# An antibody Fv against a Muricomes intestini dehydrogenase

The starting design is an antibody Fv that lies across helices and a strand of its target, a short subunit dehydrogenase from Muricomes intestini.

Target sequence, possibly a single domain: MKTMLIAGAGKGLGLSLAKAFGKEGFQIALIARNEEKLQSMVKELQDQGIEASYYPADLTKKEAVENAVADIKEKYGSIDVLELSPVPTTAPPRHSGECYGGKCYGAL

Starting design: VH: QVQLVQSGAEVRKPGASVKVSCKASGDISNLRRASWVRQAPGQGLEWMGGIYPPSGKTNYAQAFQGRVTITANESTSTAYMELSSLRSEDTAIYYCARETRGRRGLAYWGAGTLVTVSS VL: DIQMTQSPSTLSASIGDRVTITCRASEGIYNDLAWYQQKPGKAPKLLIYKASTLQSGAPSRFSGSGSGTDFTLTISSLQPDDFATYYCQQYLLLPLTFGGGTKLEIK

Computed backbone of the complex, before any changes:
């Protein structure tokens, strides 16, 4: 089973993409700061039979992102697709599963 | 190894508050949410709430909303639970428990703190 | 909230028996289910997570199965040390919720 990570997850485009990939058999990992929003998104995906899990993290904090990615890999094994809302940064991702400027880099 | 050390037993009168601490030690880098779970005499386990360090974000079970406050001090690796407006039915053992890497439920548990509420 | 219904509430069995305990979630939780063992006077101890993954240090006679809403804990050959109360718990969504427990009594 393939895994999609949505970093900076919001209810707009991010959730719509999660539903589209979930219908194709992906399990969904969601990273964002707001746990209440994350739970709401997981519940919505659950109602459509799409497996999802959430990971509260501040995407501007390197260690928090590293811990969330490690937790996702521990649970799901790999990250095959990465989608990211724009996040301010001055450096490229340390890990291939991260995104810059709204573009996501391939499978891990 | 991870150890969770809780503060000692407490006795309180109805209407008072109690604050229980839980200090994590050992290889704590993989710890995630700190939760508080209570168990009244002869009863099952009841999740009260938790805190997700380092963000400080808390979540409480509805039964305890308004009476429970959970905090954490990251520099001392210590979580706290304060329960106010105590009643005799709050007499219970209060456990701290920690999630760990990879979403595994409550992987580590403290030994529990007995809180007795009596007149 | 996701309700967890555990059965039986009390189970008596003999040493060497195969024992099963069931747990049902009120809605699908995939495999985000844990099993805990609690002995009298002691804190609960994680036995199984991800529905079927045995926690390090747990005896191999314990196994878990199921996904979605229906889950089973099995002890393949009951030992005296297995006298305890067992709880299931979902961790898909908050609030975290436990089953009511199964007290396993050894004849």
């Amino acid at each position: 089973m393939k895994t999609m990570l949505i970093a900076g997850a919001g209810k707009g485009l991010g959730l719509s993409l999660a539903k589209a990939f979930g219908k194709e058999g992906f399990q969904i990992a969601l990273i964002a700061r707001n746990e209440e929003k994350l739970q709401s998104m997981v519940k919505e995906l659950q109602d459509q039979g799409i497996e999802a899990s959430y990971y509260p993290a501040d995407l501007t904090k390197k260690e928090a992102v590293e811990n969330a990615v490690a937790d996702i890999k521990e649970k799901y094994g790999s990250i095959d697709v990465l989608e990211l809302s724009p996040v301010p940064t001055t450096a490229p991702p340390r890990h291939s599963g991260e995104c810059y400027g709204g573009k996501c880099y391939g499978a891990l | 190894q991870v150890q969770l050390v809780q503060s000692g037993a407490e006795v309180r009168k109805p209407g008072a508050s109690v604050k229980v601490s839980c200090k994590a030690s050992g290889d704590i880098s993989n710890l995630r949410r700190a939760s508080w779970v209570r168990q009244a005499p002869g009863q099952g386990l009841e999740w009260m709430g938790g805190i997700y360090p380092p963000s400080g974000k808390t979540n409480y079970a509805q039964a305890f909303q308004g009476r429970v406050t959970i905090t954490a001090n990251e520099s001392t690796s210590t979580a706290y639970m304060e329960l106010s407006s105590l009643r005799s039915e709050d007499t219970a053992i209060y456990y701290c428990a920690r999630e760990t890497r990879g979403r595994r439920g409550l992987a580590y548990w403290g030994a529990g703190t007995l809180v007795t509420v009596s007149s | 909230d996701i309700q967890m219904t555990q059965s039986p509430s009390t189970l008596s069995a003999s040493i060497g028996d195969r024992v099963t305990i069931t747990c049902r979630a009120s809605e699908g939780i995939y495999n985000d289910l844990a099993w805990y063992q609690q002995k009298p006077g002691k804190a609960p101890k994680l036995l199984i997570y991800k529905a079927s993954t045995l926690q390090s240090g747990a005896p191999s006679r314990f196994s878990g199965s199921g996904s979605g809403t229906d889950f089973t804990l099995t002890i393949s050959s009951l030992q005296p040390d297995d006298f305890a109360t067992y709880y299931c718990q979902q961790y898909l969504l908050l609030p975290l919720t436990f089953g009511g427990g199964t007290k396993l009594e050894i004849k």

Binder residues carry H: for the heavy chain or L: for the light chain, and target residues have no prefix. Numbering is sequential along each chain.

Heavy-chain arginines pair with the target's acidic E35, D71 and E74, while CDR-H3 also reaches the strand around Y54. The light chain covers the helix from Q39 to Q46 and the loop beyond it.

All structures and binding changes here are computed, with nothing measured at the bench. Each round modifies the working design, the best so far, and substitutions are kept only where stated.

## Round 1

H:R103I/L:L92I replaces two contact residues. H:R103 lies against S53, Y55 and K75 and hydrogen-bonds to the Y54 backbone, while L:L92 touches V42. What this variant does to predicted binding is reduce it sharply. No reliable pose emerges. Isoleucine's side chain cannot donate a hydrogen bond, which may matter, but either substitution could be responsible.

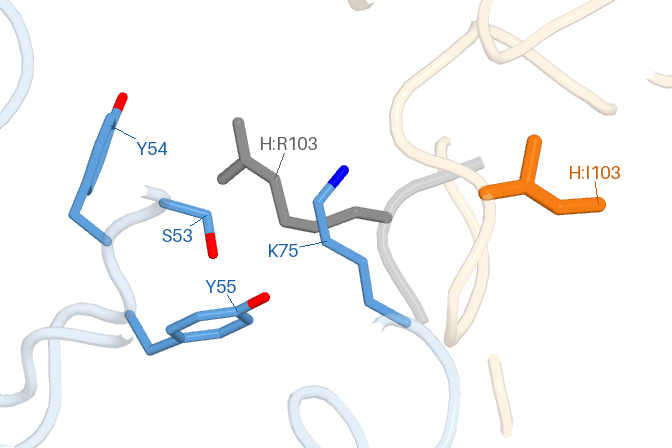
H:R103I near target S53, Y54, Y55 and K75, with the old side chain gray, the new one orange and target residues blue. Here and below, any dashes link polar atoms that lie close in one sampled model; a bond that most other predictions lack is treated as absent in the text.

## Round 2

H:L31Y enlarges a CDR-H1 residue that has no consistent target contact. The prediction reads as a probably neutral change. Tyrosine finds no lasting partner either, which likely explains the indifference.

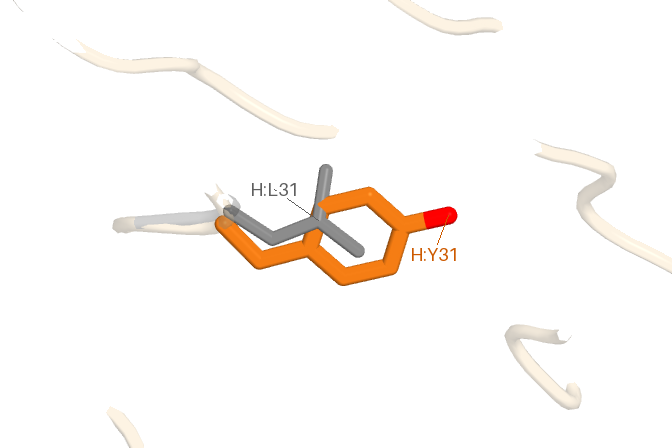
H:L31Y, with no target residue close enough to draw.

## Round 3

H:R32S/L:E27Y removes two charges. H:R32 touches N67 and forms a salt bridge with D71, while L:E27 pairs with K43 and hydrogen-bonds to Q46. Modelling places the variant far below the working design. Its placement becomes uncertain, plausibly because both chains lose an electrostatic anchor.

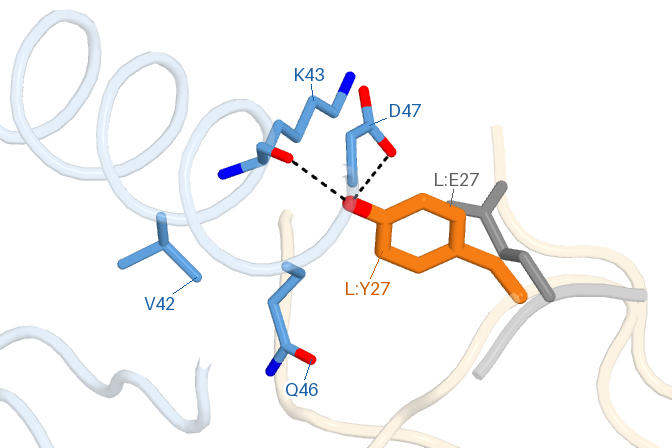
L:E27Y near target V42, K43, Q46 and D47.

## Round 4

L:E27K/L:L94Y reverses the charge facing K43 and enlarges a CDR-L3 leucine that holds Q39 through packing and a backbone hydrogen bond. The predicted effect is a large loss of binding. The complex has no dependable pose, so repulsion from K43 and crowding at Q39 remain guesses.

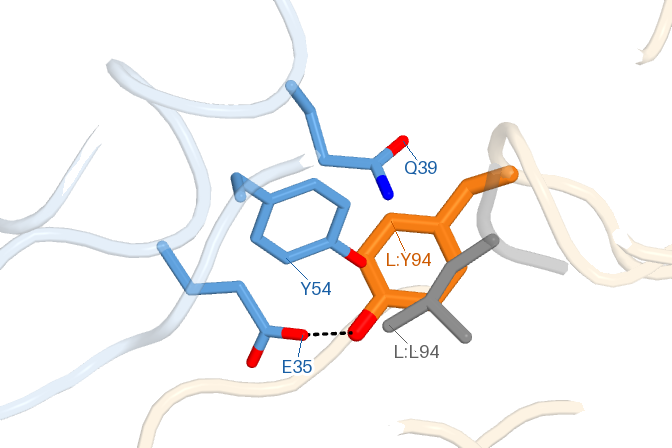
L:L94Y near target E35, Q39 and Y54.

## Round 5

L:Y30L replaces a CDR-L1 tyrosine that rests on Q46, I50 and E51 and hydrogen-bonds to the I50 backbone. By prediction, this is probably a worse binder. Leucine retains Q46 and E51 but loses I50. Nearby, L:L92 gains contact with Q46 while L:E27 loses its hydrogen bond there. A branched side chain seems to cover this loop less well than a flat ring.

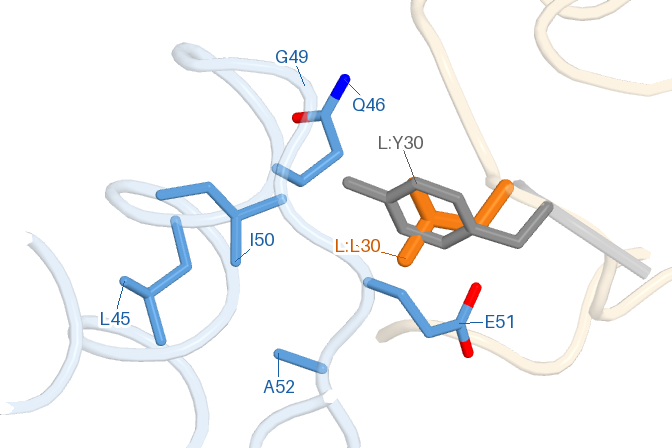
L:Y30L near target Q46, I50 and E51.

## Round 6

H:N59K/H:R101Y changes a CDR-H2 asparagine hydrogen-bonded to E35 and a CDR-H3 arginine paired with E74. The calculation puts it well below the working design, by a large margin. No trustworthy pose results. Lysine might in principle suit E35, but its effect cannot be separated from removing the charge opposite E74.

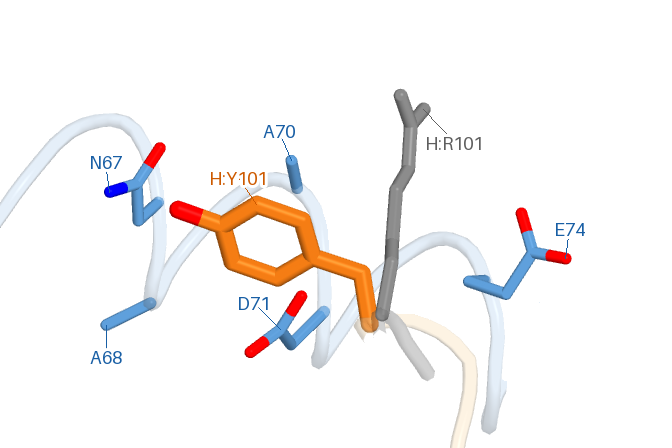
H:R101Y laid onto the earlier design's pose, near target N67, D71 and E74.

## Round 7

H:S55V alters a CDR-H2 serine with no regular target contact. What it does to predicted binding is improve it, and it joins the working design. Valine settles against P56 and A57. In addition, H:R33 gains a hydrogen bond to Y54 and L:L92 reaches Q46. A small hydrophobic side chain probably buries nonpolar surface that serine leaves uncovered.

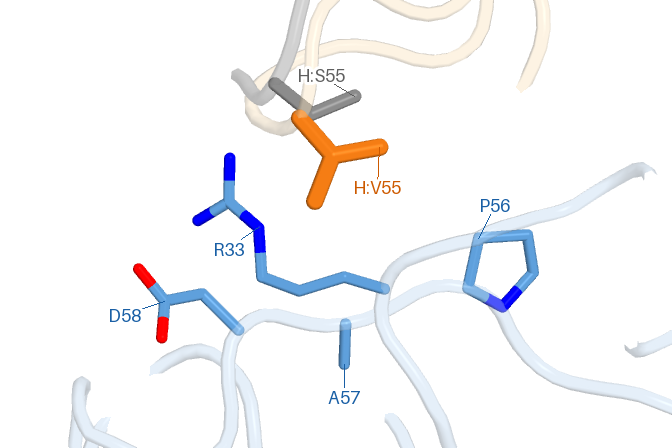
H:S55V near target R33, P56, A57 and D58.

## Round 8

H:R103P/L:L92P puts prolines in place of the strand-binding arginine and the leucine now touching V42 and Q46. The forecast is a much worse binder. The prolines only graze Y55 and Y54, respectively. Hydrogen bonds vanish between H:G102 and D71, and from L:E27 and L:G28 to Q46. Proline's short reach and constrained backbone may disturb the surrounding loops.

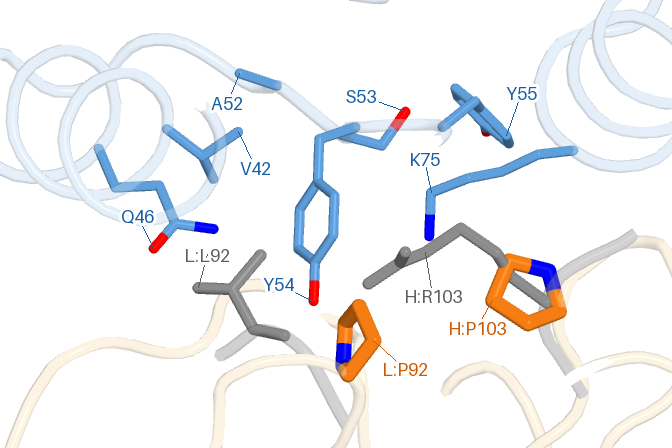
H:R103P/L:L92P near target V42, Q46, Y54, Y55 and K75.

## Round 9

H:V55H/L:L93W introduces rings at the valine on P56 and A57 and the leucine on Q39, V42 and K43. Modelling ranks it far beneath the working design. It yields no convincing bound arrangement, perhaps because one or both sites lack room for a ring.

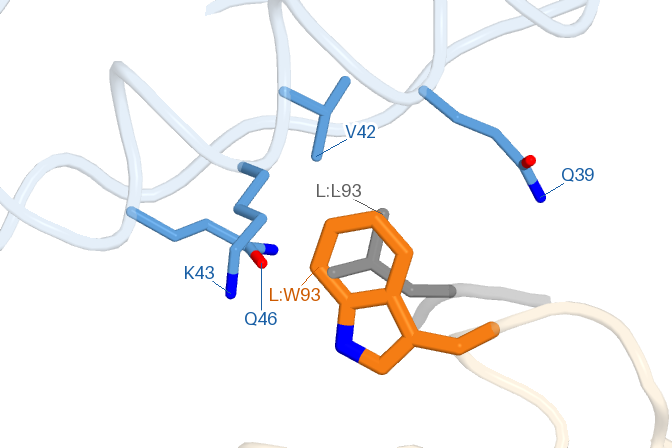
L:L93W near target Q39, V42, K43 and Q46.

## Round 10

H:R104P/L:L94I replaces the other arginine paired with E74 and the leucine on Q39. Predicted binding falls steeply. L:I94 preserves the Q39 contacts, but H:P104 has no stable partner. H:R101 also loses E74 and H:R103 leaves S53, although H:N59 gains a hydrogen bond to E36. This suggests a disturbed CDR-H3, though neither substitution is tested alone.

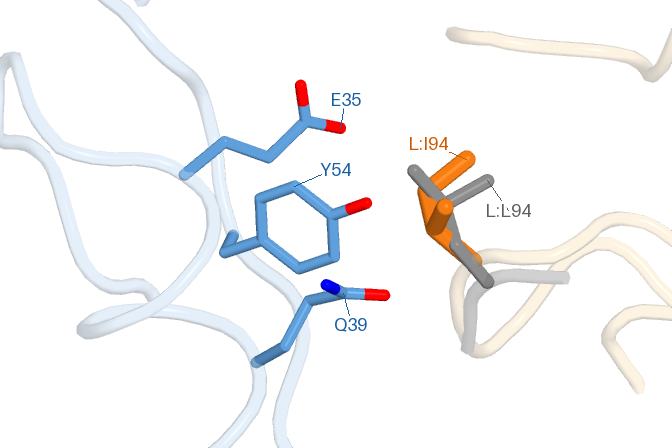
L:L94I near target E35, Q39 and Y54.

## Round 11

H:R32S/L:G28L shortens the arginine on N67 and D71 and adds a side chain to a glycine whose backbone bonds to Q46. The prediction points to a weaker binder. The backbone bond survives, but H:S32 disengages. H:R101 shifts from E74 to N67 and D71, and H:R33 loses Y54. One reading is that covering the vacated D71 costs H:R101 its original salt bridge.

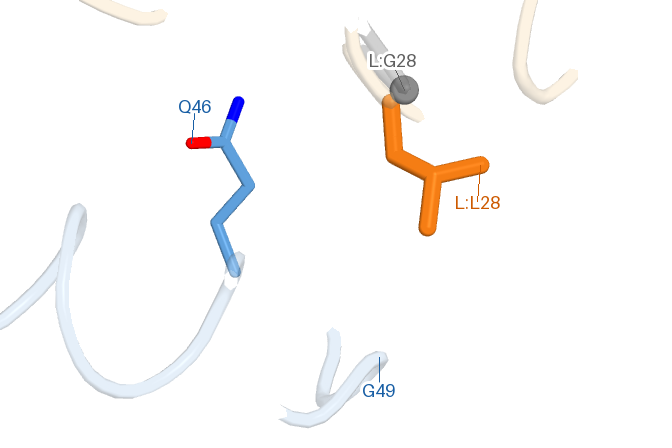
L:G28L near target Q46 and G49.

## Round 12

H:L31Y/L:Y30F changes the noncontacting CDR-H1 leucine and removes the hydroxyl from the tyrosine on Q46, I50 and E51. The calculation places it above the working design, and both substitutions are kept. L:F30 loses the I50 hydrogen bond but retains the packing and adds G49, while H:Y31 remains unengaged. A like-charge approach between H:R103 and K75 disappears, and another appears between L:D32 and E51.

Alongside round 5, this suggests that the ring matters more than the hydrogen bond. H:L31Y alone is neutral in round 2, making L:Y30F the likelier contributor, although that comparison predates H:S55V.

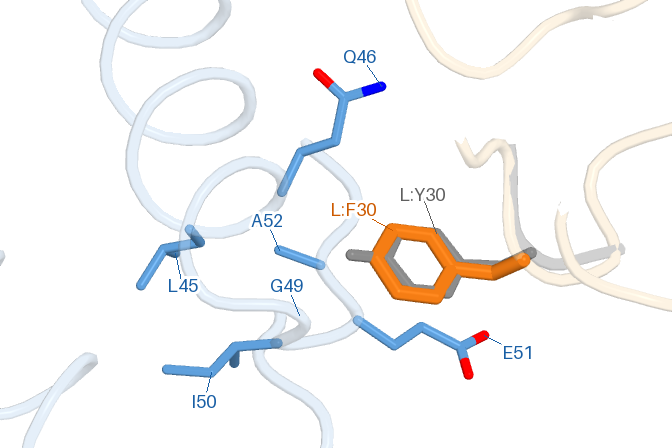
L:Y30F near target Q46, G49, I50 and E51.

## Round 13

H:R32L/H:R101N replaces the arginines paired with D71 and E74. What the pair does to modelled binding is weaken it greatly. H:L32 makes no lasting contact, H:N101 rests against D71, and H:R103 loses S53. Neutral side chains probably cannot make up for two salt bridges to this acidic helix.

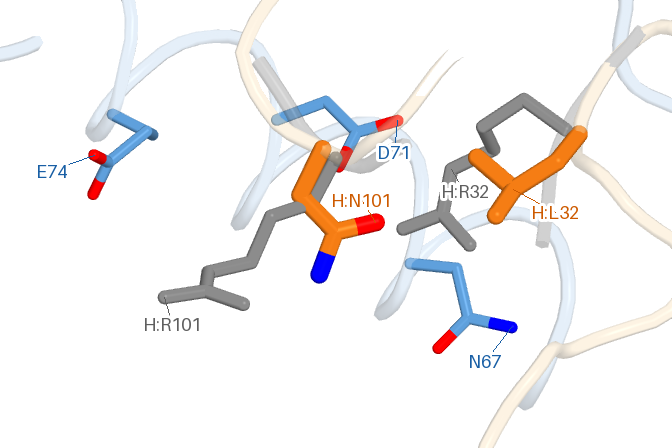
H:R32L/H:R101N near target N67, D71 and E74.

## Round 14

H:Y52I replaces a CDR-H2 tyrosine lying against P56. The prediction suggests a neutral change, so tyrosine stays. Isoleucine still covers P56, which apparently needs no aromatic partner. H:R33 loses Y54 and H:V55 loses A57, perhaps offset by L:D32 no longer sitting close to the like-charged E51.

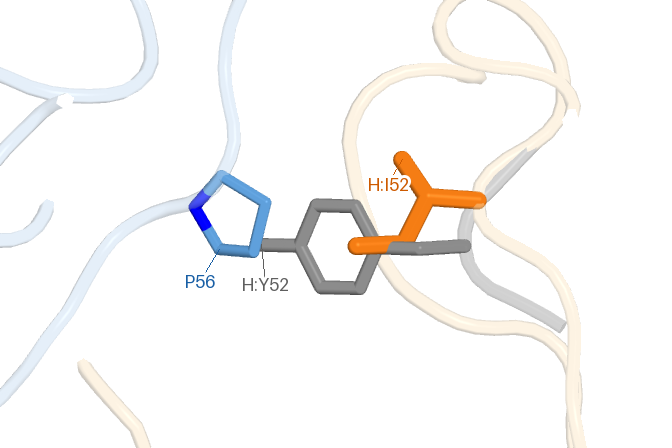
H:Y52I near target P56.

## Round 15

H:R103Q/L:L93V shortens both the arginine on S53, Y54, Y55 and K75 and the leucine on Q39, V42 and K43. Modelling puts it below the working design. Glutamine loses S53 but keeps the other contacts and adds a hydrogen bond to K75. Valine only brushes Q39 and V42. Thinner packing at either site could explain the decline.

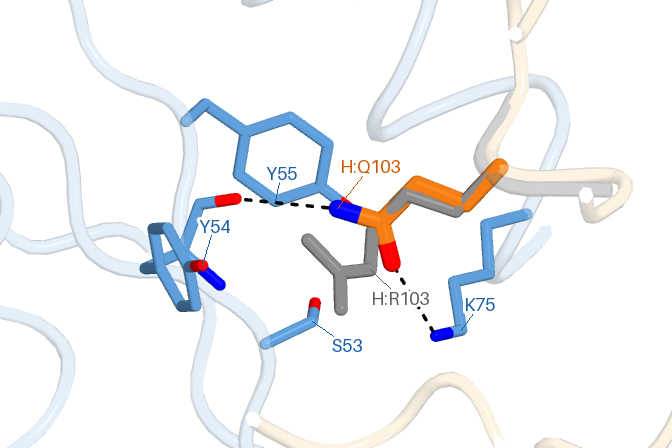
H:R103Q near target S53, Y54, Y55 and K75.

## Round 16

H:S29K/H:R32S adds a charge at a noncontacting CDR-H1 serine and removes the one paired with D71. The predicted effect is reduced binding. Neither new residue engages the target consistently. H:Y31 reaches N67 and H:R101 gains N67 and A70, but H:R33 loses Y54 and H:R103 loses S53. A nearby positive charge seems a poor replacement for a direct salt bridge.

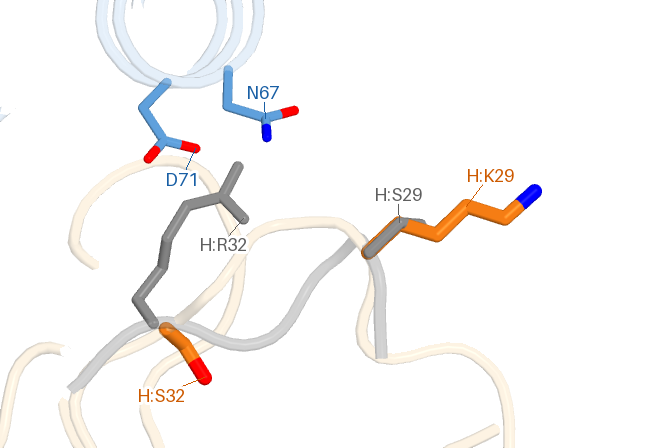
H:S29K/H:R32S near target N67 and D71.

## Round 17

H:T100G removes a CDR-H3 side chain with no persistent target contact. By prediction it is probably neutral, and threonine stays. Glycine also makes no lasting contact. H:Y31 gains E63, A64 and N67, while H:V55 loses P56 and H:R103 loses S53, changes that may roughly cancel.

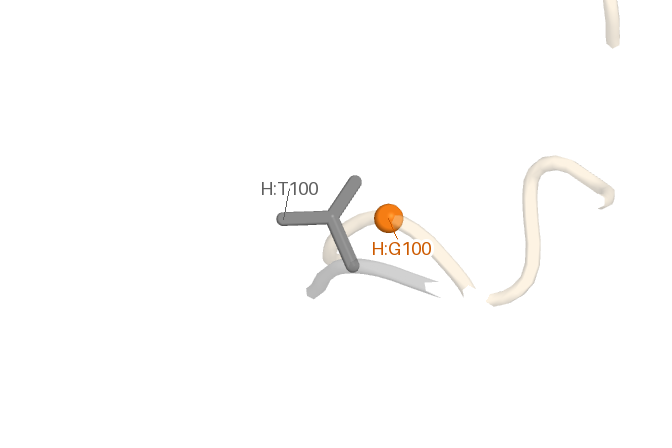
H:T100G, with no target residue close enough to draw.

## The final design and what the target wants

The best design comes from round 12. It carries H:L31Y/H:S55V/L:Y30F and is predicted to bind far better than the start, with a confidently modelled interface.

Final design: VH: QVQLVQSGAEVRKPGASVKVSCKASGDISNYRRASWVRQAPGQGLEWMGGIYPPVGKTNYAQAFQGRVTITANESTSTAYMELSSLRSEDTAIYYCARETRGRRGLAYWGAGTLVTVSS VL: DIQMTQSPSTLSASIGDRVTITCRASEGIFNDLAWYQQKPGKAPKLLIYKASTLQSGAPSRFSGSGSGTDFTLTISSLQPDDFATYYCQQYLLLPLTFGGGTKLEIK

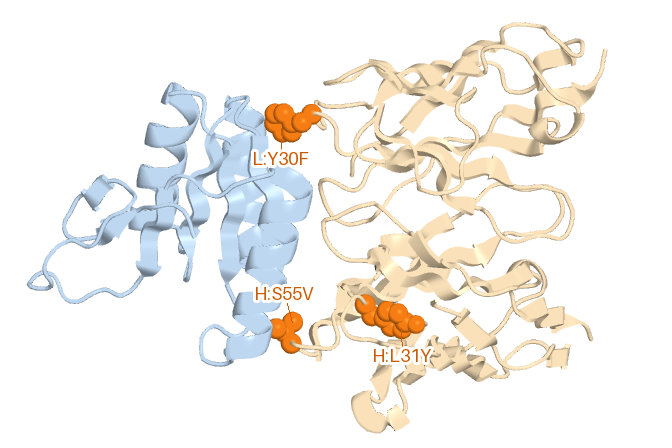
The final complex, with the target pale blue, the binder pale orange and side chains that differ from the start as orange spheres.

The predictions favor arginines facing the acidic helix, with H:R32 at D71 and H:R101 and H:R104 at E74. They also favor the long H:R103 along the strand and the acidic L:E27 opposite K43. Every variant altering these positions fares worse, although each carries a second substitution. H:R33 and H:N59 at E35, H:K57 at E36 and L:D32 at K75 extend the modelled polar network, but their individual importance is untested.

At the packing sites, the predictions favor a small hydrophobic residue at H:55 against P56 and A57, an aromatic ring at L:30 over the G49–I50 loop, and leucines at L:92 to L:94 along the Q39–Q46 helix. H:52 accepts either tyrosine or isoleucine.

They argue against trading the L:30 ring for leucine. With the caution due to paired substitutions, they also discourage removing salt bridges, placing prolines at contacting CDR3 positions, adding bulk at H:55 and resizing L:93.